The target is a small soluble extracytoplasmic protein from Paracoccaceae.

Target sequence: MAVLRRLAPIAFAIATTAAASAAFAQEGADGVQIELNRADQRDDACQLVFVARNDGAAGLDQLALEMVLFDRDGGVAKLTLLDFQALPAGRTRVRSFDMQGLDCASLGRVLVNATATCEPQDAPGCTDMTLESRLDEIEVLQ

Starting binder sequence: MSEVEEFFESNPAIARLLRIGAEMLEENGIKELTVDFFVDGKQYEARATDGSWREIIKSIRPIPSD

Folding the sequences together gives this model.
Amino acid sequence: MAVLRRLAPIAFAIATTAAASAAFAQEGADGVQIELNRADQRDDACQLVFVARNDGAAGLDQLALEMVLFDRDGGVAKLTLLDFQALPAGRTRVRSFDMQGLDCASLGRVLVNATATCEPQDAPGCTDMTLESRLDEIEVLQ
Amino acid sequence: MSEVEEFFESNPAIARLLRIGAEMLEENGIKELTVDFFVDGKQYEARATDGSWREIIKSIRPIPSD
Repeated sequence: MAVLRRLAPIAFAIATTAAASAAFAQEGADGVQIELNRADQRDDACQLVFVARNDGAAGLDQLALEMVLFDRDGGVAKLTLLDFQALPAGRTRVRSFDMQGLDCASLGRVLVNATATCEPQDAPGCTDMTLESRLDEIEVLQ
Repeated sequence: MSEVEEFFESNPAIARLLRIGAEMLEENGIKELTVDFFVDGKQYEARATDGSWREIIKSIRPIPSD
């Protein structure tokens, strides 16, 4: 009589669950979030569309950002002051700016060079401000 | 007080922008940089050049909106 010997130790090692990305959802809880959302060519102007969200408890009465726009070769293409106006607490605003004489396809980077105006200055969004790009072709830097 | 000093005192963010524009001309070896600024929902354009501040301020013009 042939006896079948099968000894298979079943090592059951299940890798632990993927870490939840809930911490990412807490980004900018008290601050301002600004996203470059679109770049639309309008004749000889490039319209930049920003979505600004104030996640803080204190509204901004005035926000203006000084920006430098660079072409894809790294040359300075435009220097601009963008007026985001008021940004009430807990609100989202869409602001668009037509960059005269700029070809959207040539734009590579947008640098936030300074916060030119932020009122009231003690609002958390004046110092806790994150900018990002939704567009793969245009980088936003701070 | 001069017209330049009065303008800069009344418009400090624009004054800073124009000074940075002029510095960028030297840093990048260019003669002119177009500077856009948006104030109260209105768009303006200036020419940062190696000219006088009076000439740069006089270059400010509104850009028509749609």

All structures and binding effects described here are computed, and none has been measured.

Problem: The first round makes T34S + F38Y in the binder's first strand. What do these swaps do?

Solution: Computed binding goes down, and the starting design remains the parent sequence. Ser34 gains a hydrogen bond to target Lys78. Tyr38 keeps the backbone pairing with target Leu81 and the packing against Leu82 and Phe97, but trades contact with Met99 for a hydrogen bond to the Asp98 backbone. A hydroxyl may suit this greasy patch poorly, though neither swap is tested alone.

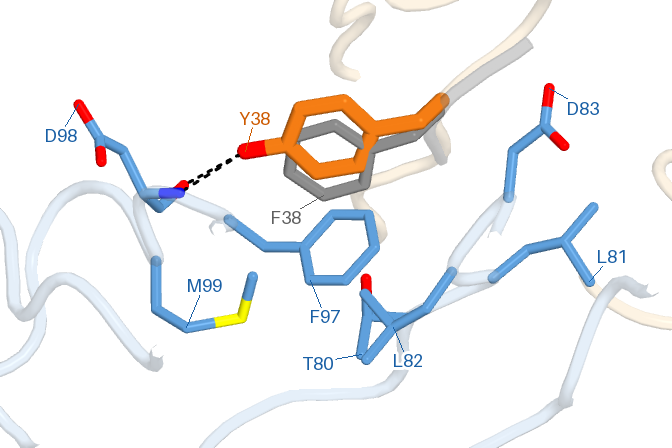
F38Y near target Leu82, Phe97, Asp98 and Met99, with the old side chain gray, the new one orange and target residues blue. Throughout, dashed lines are the polar contacts of just the one model drawn; the description keeps to bonds found in a majority of the models.

Problem: How does the binder fare with A13G + R16Y in its second helix?

Solution: The predicted effect is strongly negative, with no reliable placement on the target. In the parent sequence, Ala13 grazes target Leu81, Ala116 and Thr117, while Arg16 forms a salt bridge with target Glu66. Glycine can destabilize a helix, but this round cannot separate the swaps.

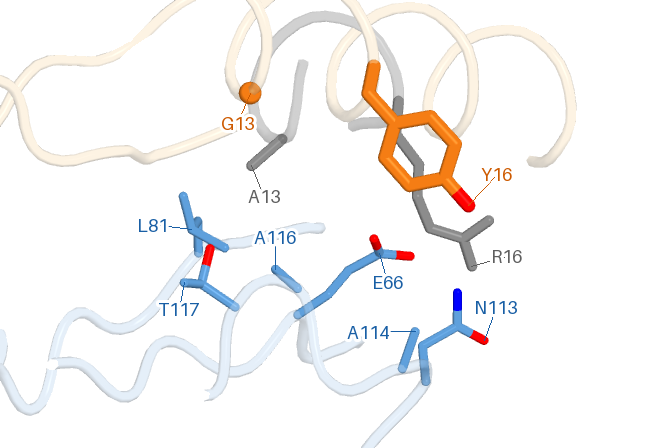
R16Y and A13G with target Glu66, Leu81, Ala116 and Thr117.

Problem: F37V replaces an aromatic ring in the binder's first strand with a small branched side chain. What follows?

Solution: Computed binding goes up sharply, and F37V enters the parent sequence. Phe37 rested against target Leu81, which Val37 only brushes, and binder Ile30 now reaches target Val76. These contacts hardly explain so large a gain. Valine favors strands, and its smaller size may let the binder sit better.

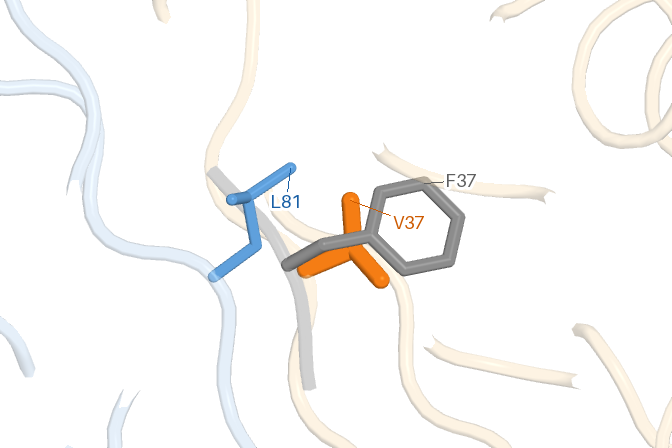
F37V beside target Leu81.

Problem: What happens when D36R reverses a charge in the same strand?

Solution: The binder is far less likely to bind, by the model, which cannot dock it convincingly. Asp36 forms a salt bridge with target Lys78, pairs its backbone with Leu79 and Leu81, and hydrogen-bonds to Thr80 and the Gln100 backbone. Arginine probably upsets this network by bringing a long, positive side chain next to the lysine. The swap is dropped.

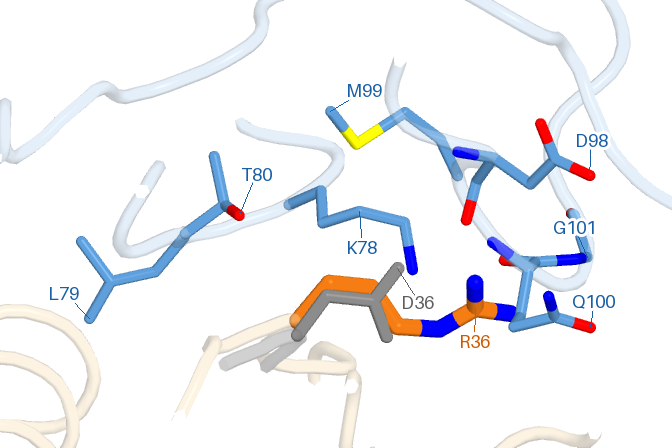
D36R, laid onto the earlier pose, near target Lys78, Leu79, Thr80 and Gln100.

Problem: V37N puts a polar side chain at binder position 37. How does it compare with valine?

Solution: It is predicted to be highly deleterious, and no credible complex emerges. Although Val37 makes only glancing contact with target Leu81, asparagine brings an amide to a nonpolar neighbor and is a poorer strand former. Either could explain the loss, and valine stays.

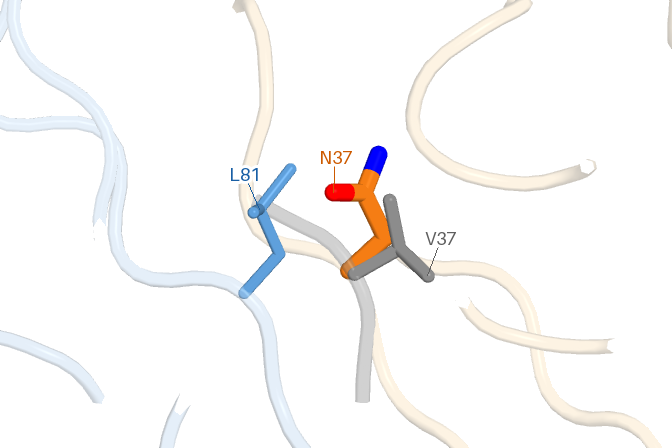
V37N next to target Leu81.

Problem: A13L enlarges a side chain in the binder's second helix. What is the effect?

Solution: The predicted effect is positive, and A13L joins F37V in the parent sequence. Ala13 by now touches target Leu81, and leucine plausibly covers it more fully while still suiting a helix. Binder Arg16 gains contact with target Ala116, and binder Met24 with Val76 and Leu79. Binder Leu17 and Ile30 lose touch with target Glu66 and Val76, respectively.

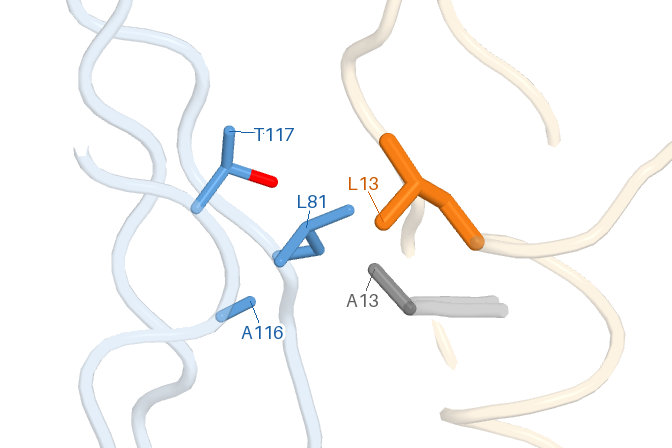
A13L with target Leu81, Ala116 and Thr117.

Problem: D66Q removes a negative side chain from the binder's last residue. Does it matter?

Solution: The swap is predicted to be neutral and is not kept. Neither aspartate nor glutamine makes lasting contact with the target from this loose end, which fits the lack of change.

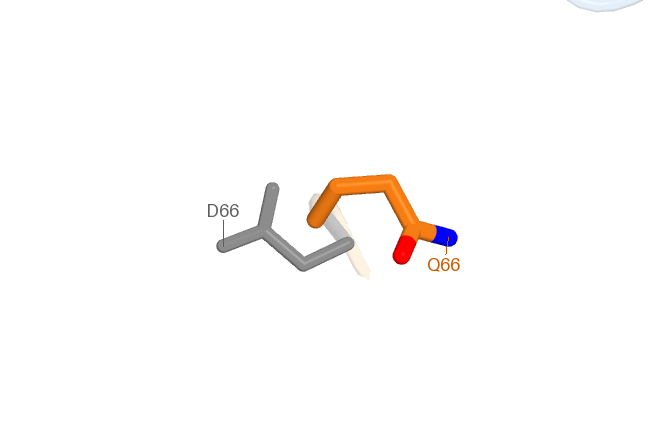
D66Q, with no target residue close enough to draw.

Problem: F38H exchanges one ring for another in the binder's first strand. How does it fare?

Solution: Computed binding goes down, so Phe38 stays. His38 still lies against target Leu81, Leu82, Phe97 and Met99, and adds a backbone hydrogen bond to Asp83. Binder Asp36 gains contact with target Thr80 but loses its bond to the Gln100 backbone. As the earlier tyrosine hints, this hydrophobic patch seems to prefer a wholly nonpolar ring.

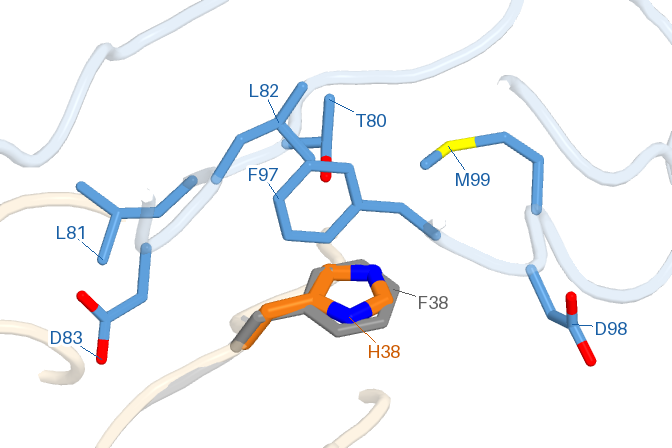
F38H among target Leu81, Leu82, Asp83, Phe97 and Met99.

Problem: What does D40K, a charge reversal in the loop after that strand, do?

Solution: Computed binding is essentially unchanged, and the parent sequence stands. Asp40 sits near the like-charged target Asp83 and hydrogen-bonds to it through the backbone. Lys40 removes the repulsion and keeps the bond, so side-chain charge appears to matter little here.

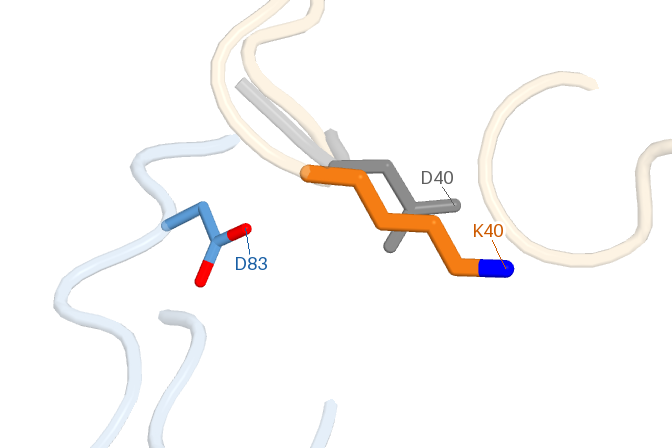
D40K beside target Asp83.

Problem: L33V + Q43R alters the binder's first and second strands. What is the result?

Solution: The predicted effect is strongly negative, and both swaps are discarded. Leu33 spans target Val76, Lys78 and Leu79, whereas Val33 reaches only Lys78. Arg43 replaces a hydrogen bond to the target Asp98 backbone with a salt bridge to that residue, and binder Phe38 adds a backbone bond to target Asp83. Lost hydrophobic cover may outweigh these gains, but the cause is not isolated.

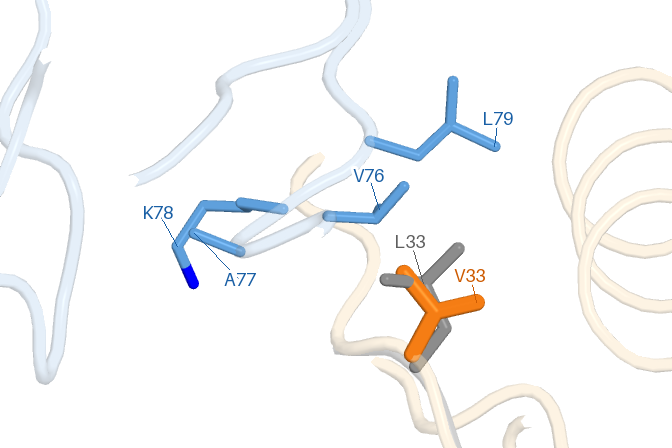
L33V with target Val76, Lys78 and Leu79.

Problem: How does R16Y + L33P, in the binder's second helix and first strand, compare with the parent sequence?

Solution: The pair is predicted to be severely deleterious, leaving the binder without a dependable position. Arg16 had engaged target Glu66 and Ala116, and Leu33 had covered target Val76, Lys78 and Leu79. Proline lacks a backbone NH and distorts strands, making it a reasonable suspect, although this round alone cannot assign blame.

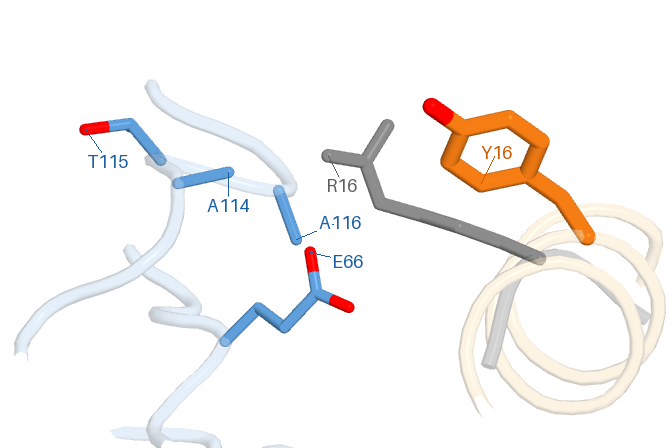
R16Y near target Glu66, Ala114, Thr115 and Ala116.

Problem: K58F places an aromatic ring in the binder's third helix. What happens?

Solution: Computed binding goes down steeply, and Lys58 is retained. Neither residue holds a persistent contact with the target, yet binder Arg16 loses target Ala116 and binder Leu33 loses target Val76. The effect is presumably indirect, and the contacts do not account for its size.

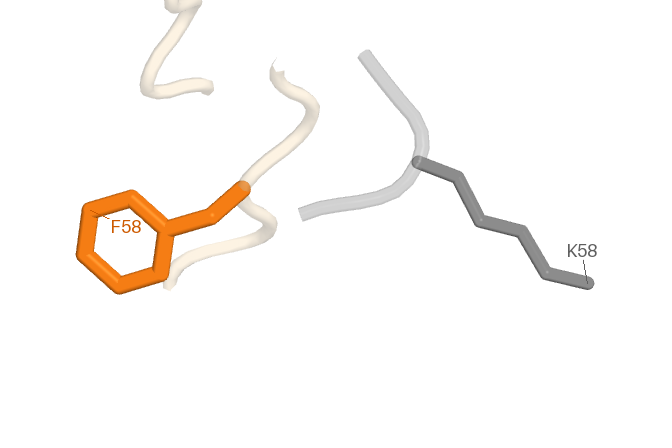
K58F, with the old binder laid onto the new pose and no target residue near enough to draw.

Problem: What comes of L17I + Q43M, in the binder's second helix and second strand?

Solution: This variant is less likely to bind, by the model, and is set aside. Ile17 meets target Leu79, Thr80 and Leu81 just as leucine does. Met43 gives up the hydrogen bond to the target Asp98 backbone and leans on Gln100, while binder Phe38 gains contact with target Asp98 and a backbone bond to Asp83. Either the lost bond or isoleucine's weaker helix preference could be responsible.

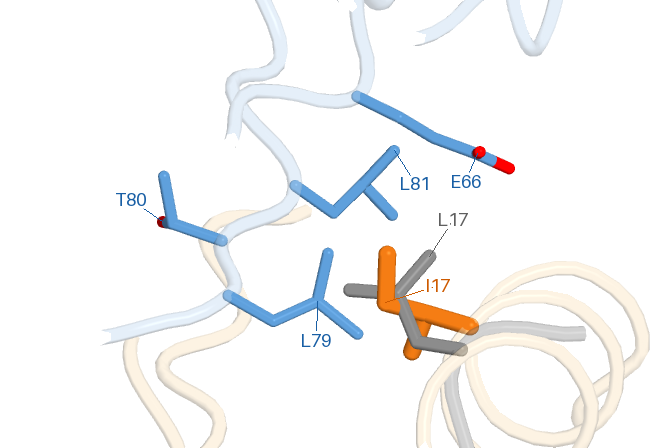
L17I with target Glu66, Leu79, Thr80 and Leu81.

Problem: M24Y exchanges a flexible side chain for a ring in the binder's second helix. What is predicted?

Solution: Computed binding goes down by a wide margin, so Met24 stays. Methionine fits against target Val68, Val76 and Leu79, but tyrosine retains only Val76. Binder Arg16 also loses target Ala116, though binder Leu17 gains target Glu66 and binder Phe38 bonds to the target Asp83 backbone. A rigid ring probably cannot follow this hydrophobic surface as methionine does.

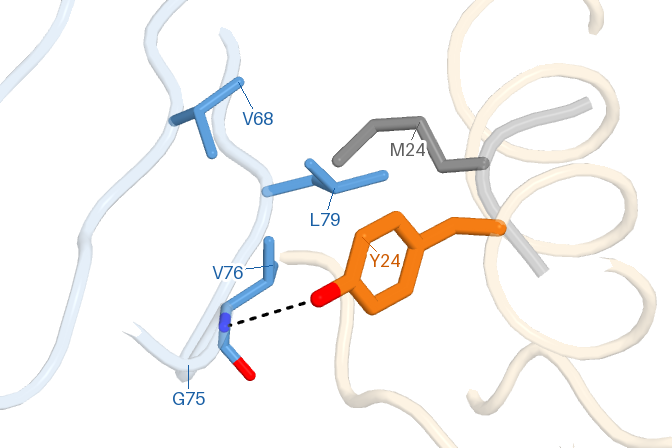
M24Y near target Val68, Val76 and Leu79.

Problem: How does the binder respond to D40F + E45D, in a loop and its second strand?

Solution: The predicted effect is heavily negative, with no trustworthy binding arrangement, and neither swap is kept. Asp40 had bonded through its backbone to target Asp83, and Glu45 had rested against target Gln100. Position 40 tolerates lysine, so losing its negative charge is an unlikely cause. The bulky ring or the shorter, less strand-friendly Asp45 could be.

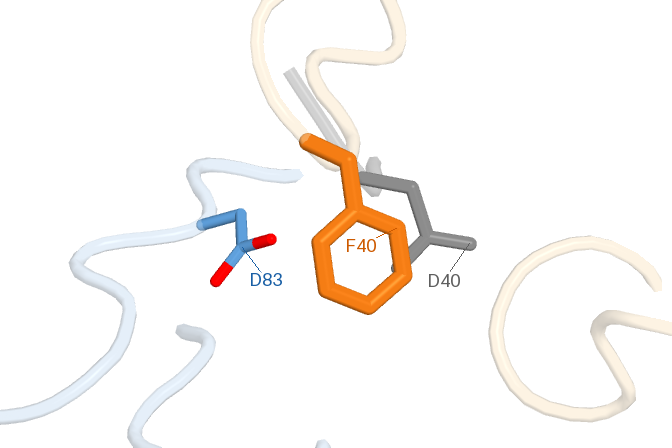
D40F next to target Asp83.

Problem: L13A + Q43M restores the binder's original alanine and changes its second strand. What follows?

Solution: The variant is much less likely to bind, by the model, and is rejected. Ala13 loses target Leu81 and only skims Ala116, with which binder Arg16 loses contact. Met43 again trades the target Asp98 bond for Gln100. New contacts from binder Leu17 to target Glu66 and binder Glu45 to target Lys78 do not compensate. This agrees with the earlier gain from Leu13, though Met43 may share the blame.

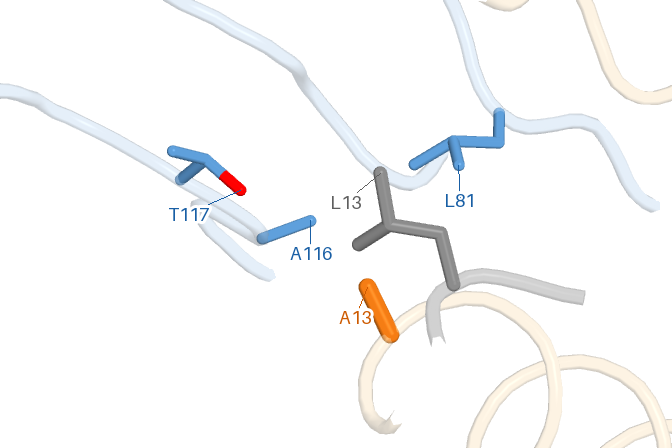
L13A with target Leu81, Ala116 and Thr117.

Problem: What does R16Y + D66Q do in the binder's second helix and tail?

Solution: The pair is predicted to be beneficial and enters the parent sequence. Tyr16 replaces the salt bridge to target Glu66 with a hydrogen bond and packing, while still touching Ala116. Binder Leu17 gains target Glu66, binder Ile30 gains target Val76, and binder Thr34 bonds to the target Ala77 backbone, although binder Met24 and Leu33 lose Val76. Gln66 stays off the target and was neutral alone, so tyrosine probably supplies the gain. Its earlier failures may therefore reflect the accompanying Gly13 and Pro33.

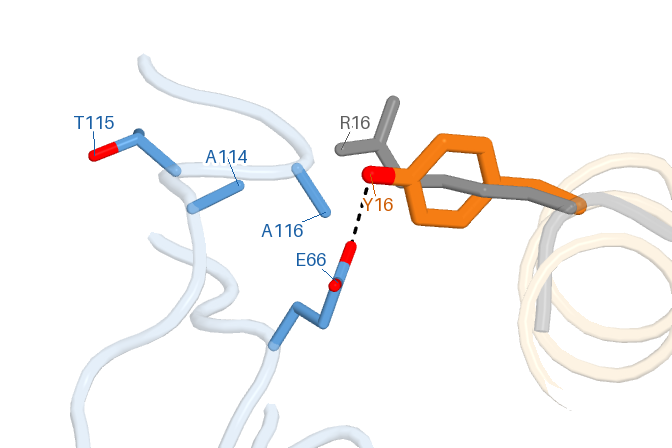
R16Y with target Glu66, Ala114, Thr115 and Ala116.

Problem: L13V shortens a side chain in the binder's second helix. How does it compare?

Solution: Computed binding goes down markedly, and Leu13 remains. Val13 still touches target Leu81, but binder Tyr16 loses target Ala116, and binder Thr34 loses its hydrogen bonds to target Ala77 and Lys78. Valine's shorter reach and poorer fit in a helix may shift the whole binder.

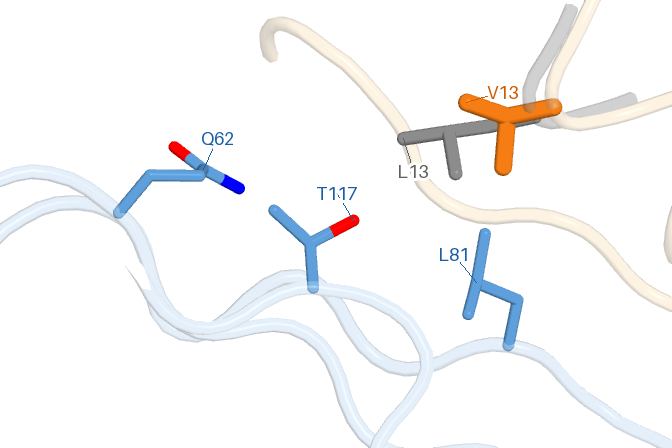
L13V near target Gln62, Leu81 and Thr117.

Problem: What is the effect of L17G + V39D, in the binder's second helix and first strand?

Solution: The predicted effect is strongly negative, and no convincing complex forms, so the parent sequence stands. Glycine removes the side chain that covered target Glu66, Leu79, Thr80 and Leu81. Asp39 puts a negative charge where valine lightly touched target Asp83. Both could plausibly hurt, and their shares are unknown.

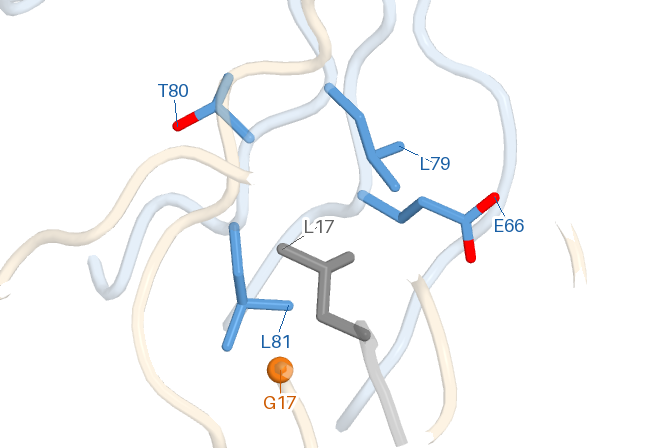
L17G, laid onto the earlier pose, with target Glu66, Leu79, Thr80 and Leu81.

The best design carries A13L + R16Y + F37V + D66Q. It has a confidently modelled interface and is predicted to bind far better than the start.

Final binder sequence: MSEVEEFFESNPLIAYLLRIGAEMLEENGIKELTVDVFVDGKQYEARATDGSWREIIKSIRPIPSQ

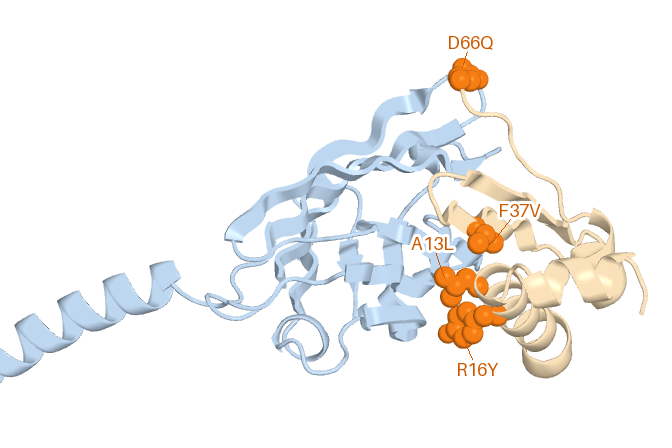
The final complex, with the target pale blue, the binder pale orange and side chains that differ from the start as orange spheres.

The predictions favor a binder that pairs a strand with the target's exposed strand at Leu79, Leu81 and Asp83, through the backbones of binder residues 34, 36 and 38. Along that binder strand, they favor aspartate at 36 opposite target Lys78, a compact hydrophobic valine at 37 beside Leu81, and phenylalanine at 38 against Leu82, Phe97 and Met99. Binder Leu33 and Gln43 are worth retaining, though the evidence comes only from paired swaps.

The binder's second helix does best covering target Leu79 and Leu81 with nonpolar side chains: Leu13, Leu17, Ile20 and a flexible Met24. Tyrosine at binder position 16 appears to suit target Glu66 and Ala116, offering both a hydrogen bond and a ring surface.

In the binder, the predictions argue against arginine at 36, asparagine or phenylalanine at 37, polar rings at 38, shorter side chains at 13 and tyrosine at 24. Glycine in the helix and proline in the strand also look risky. Side-chain charge at 40 and 66 seems to matter little, but the result at 58 shows that even a residue off the interface can lower computed binding.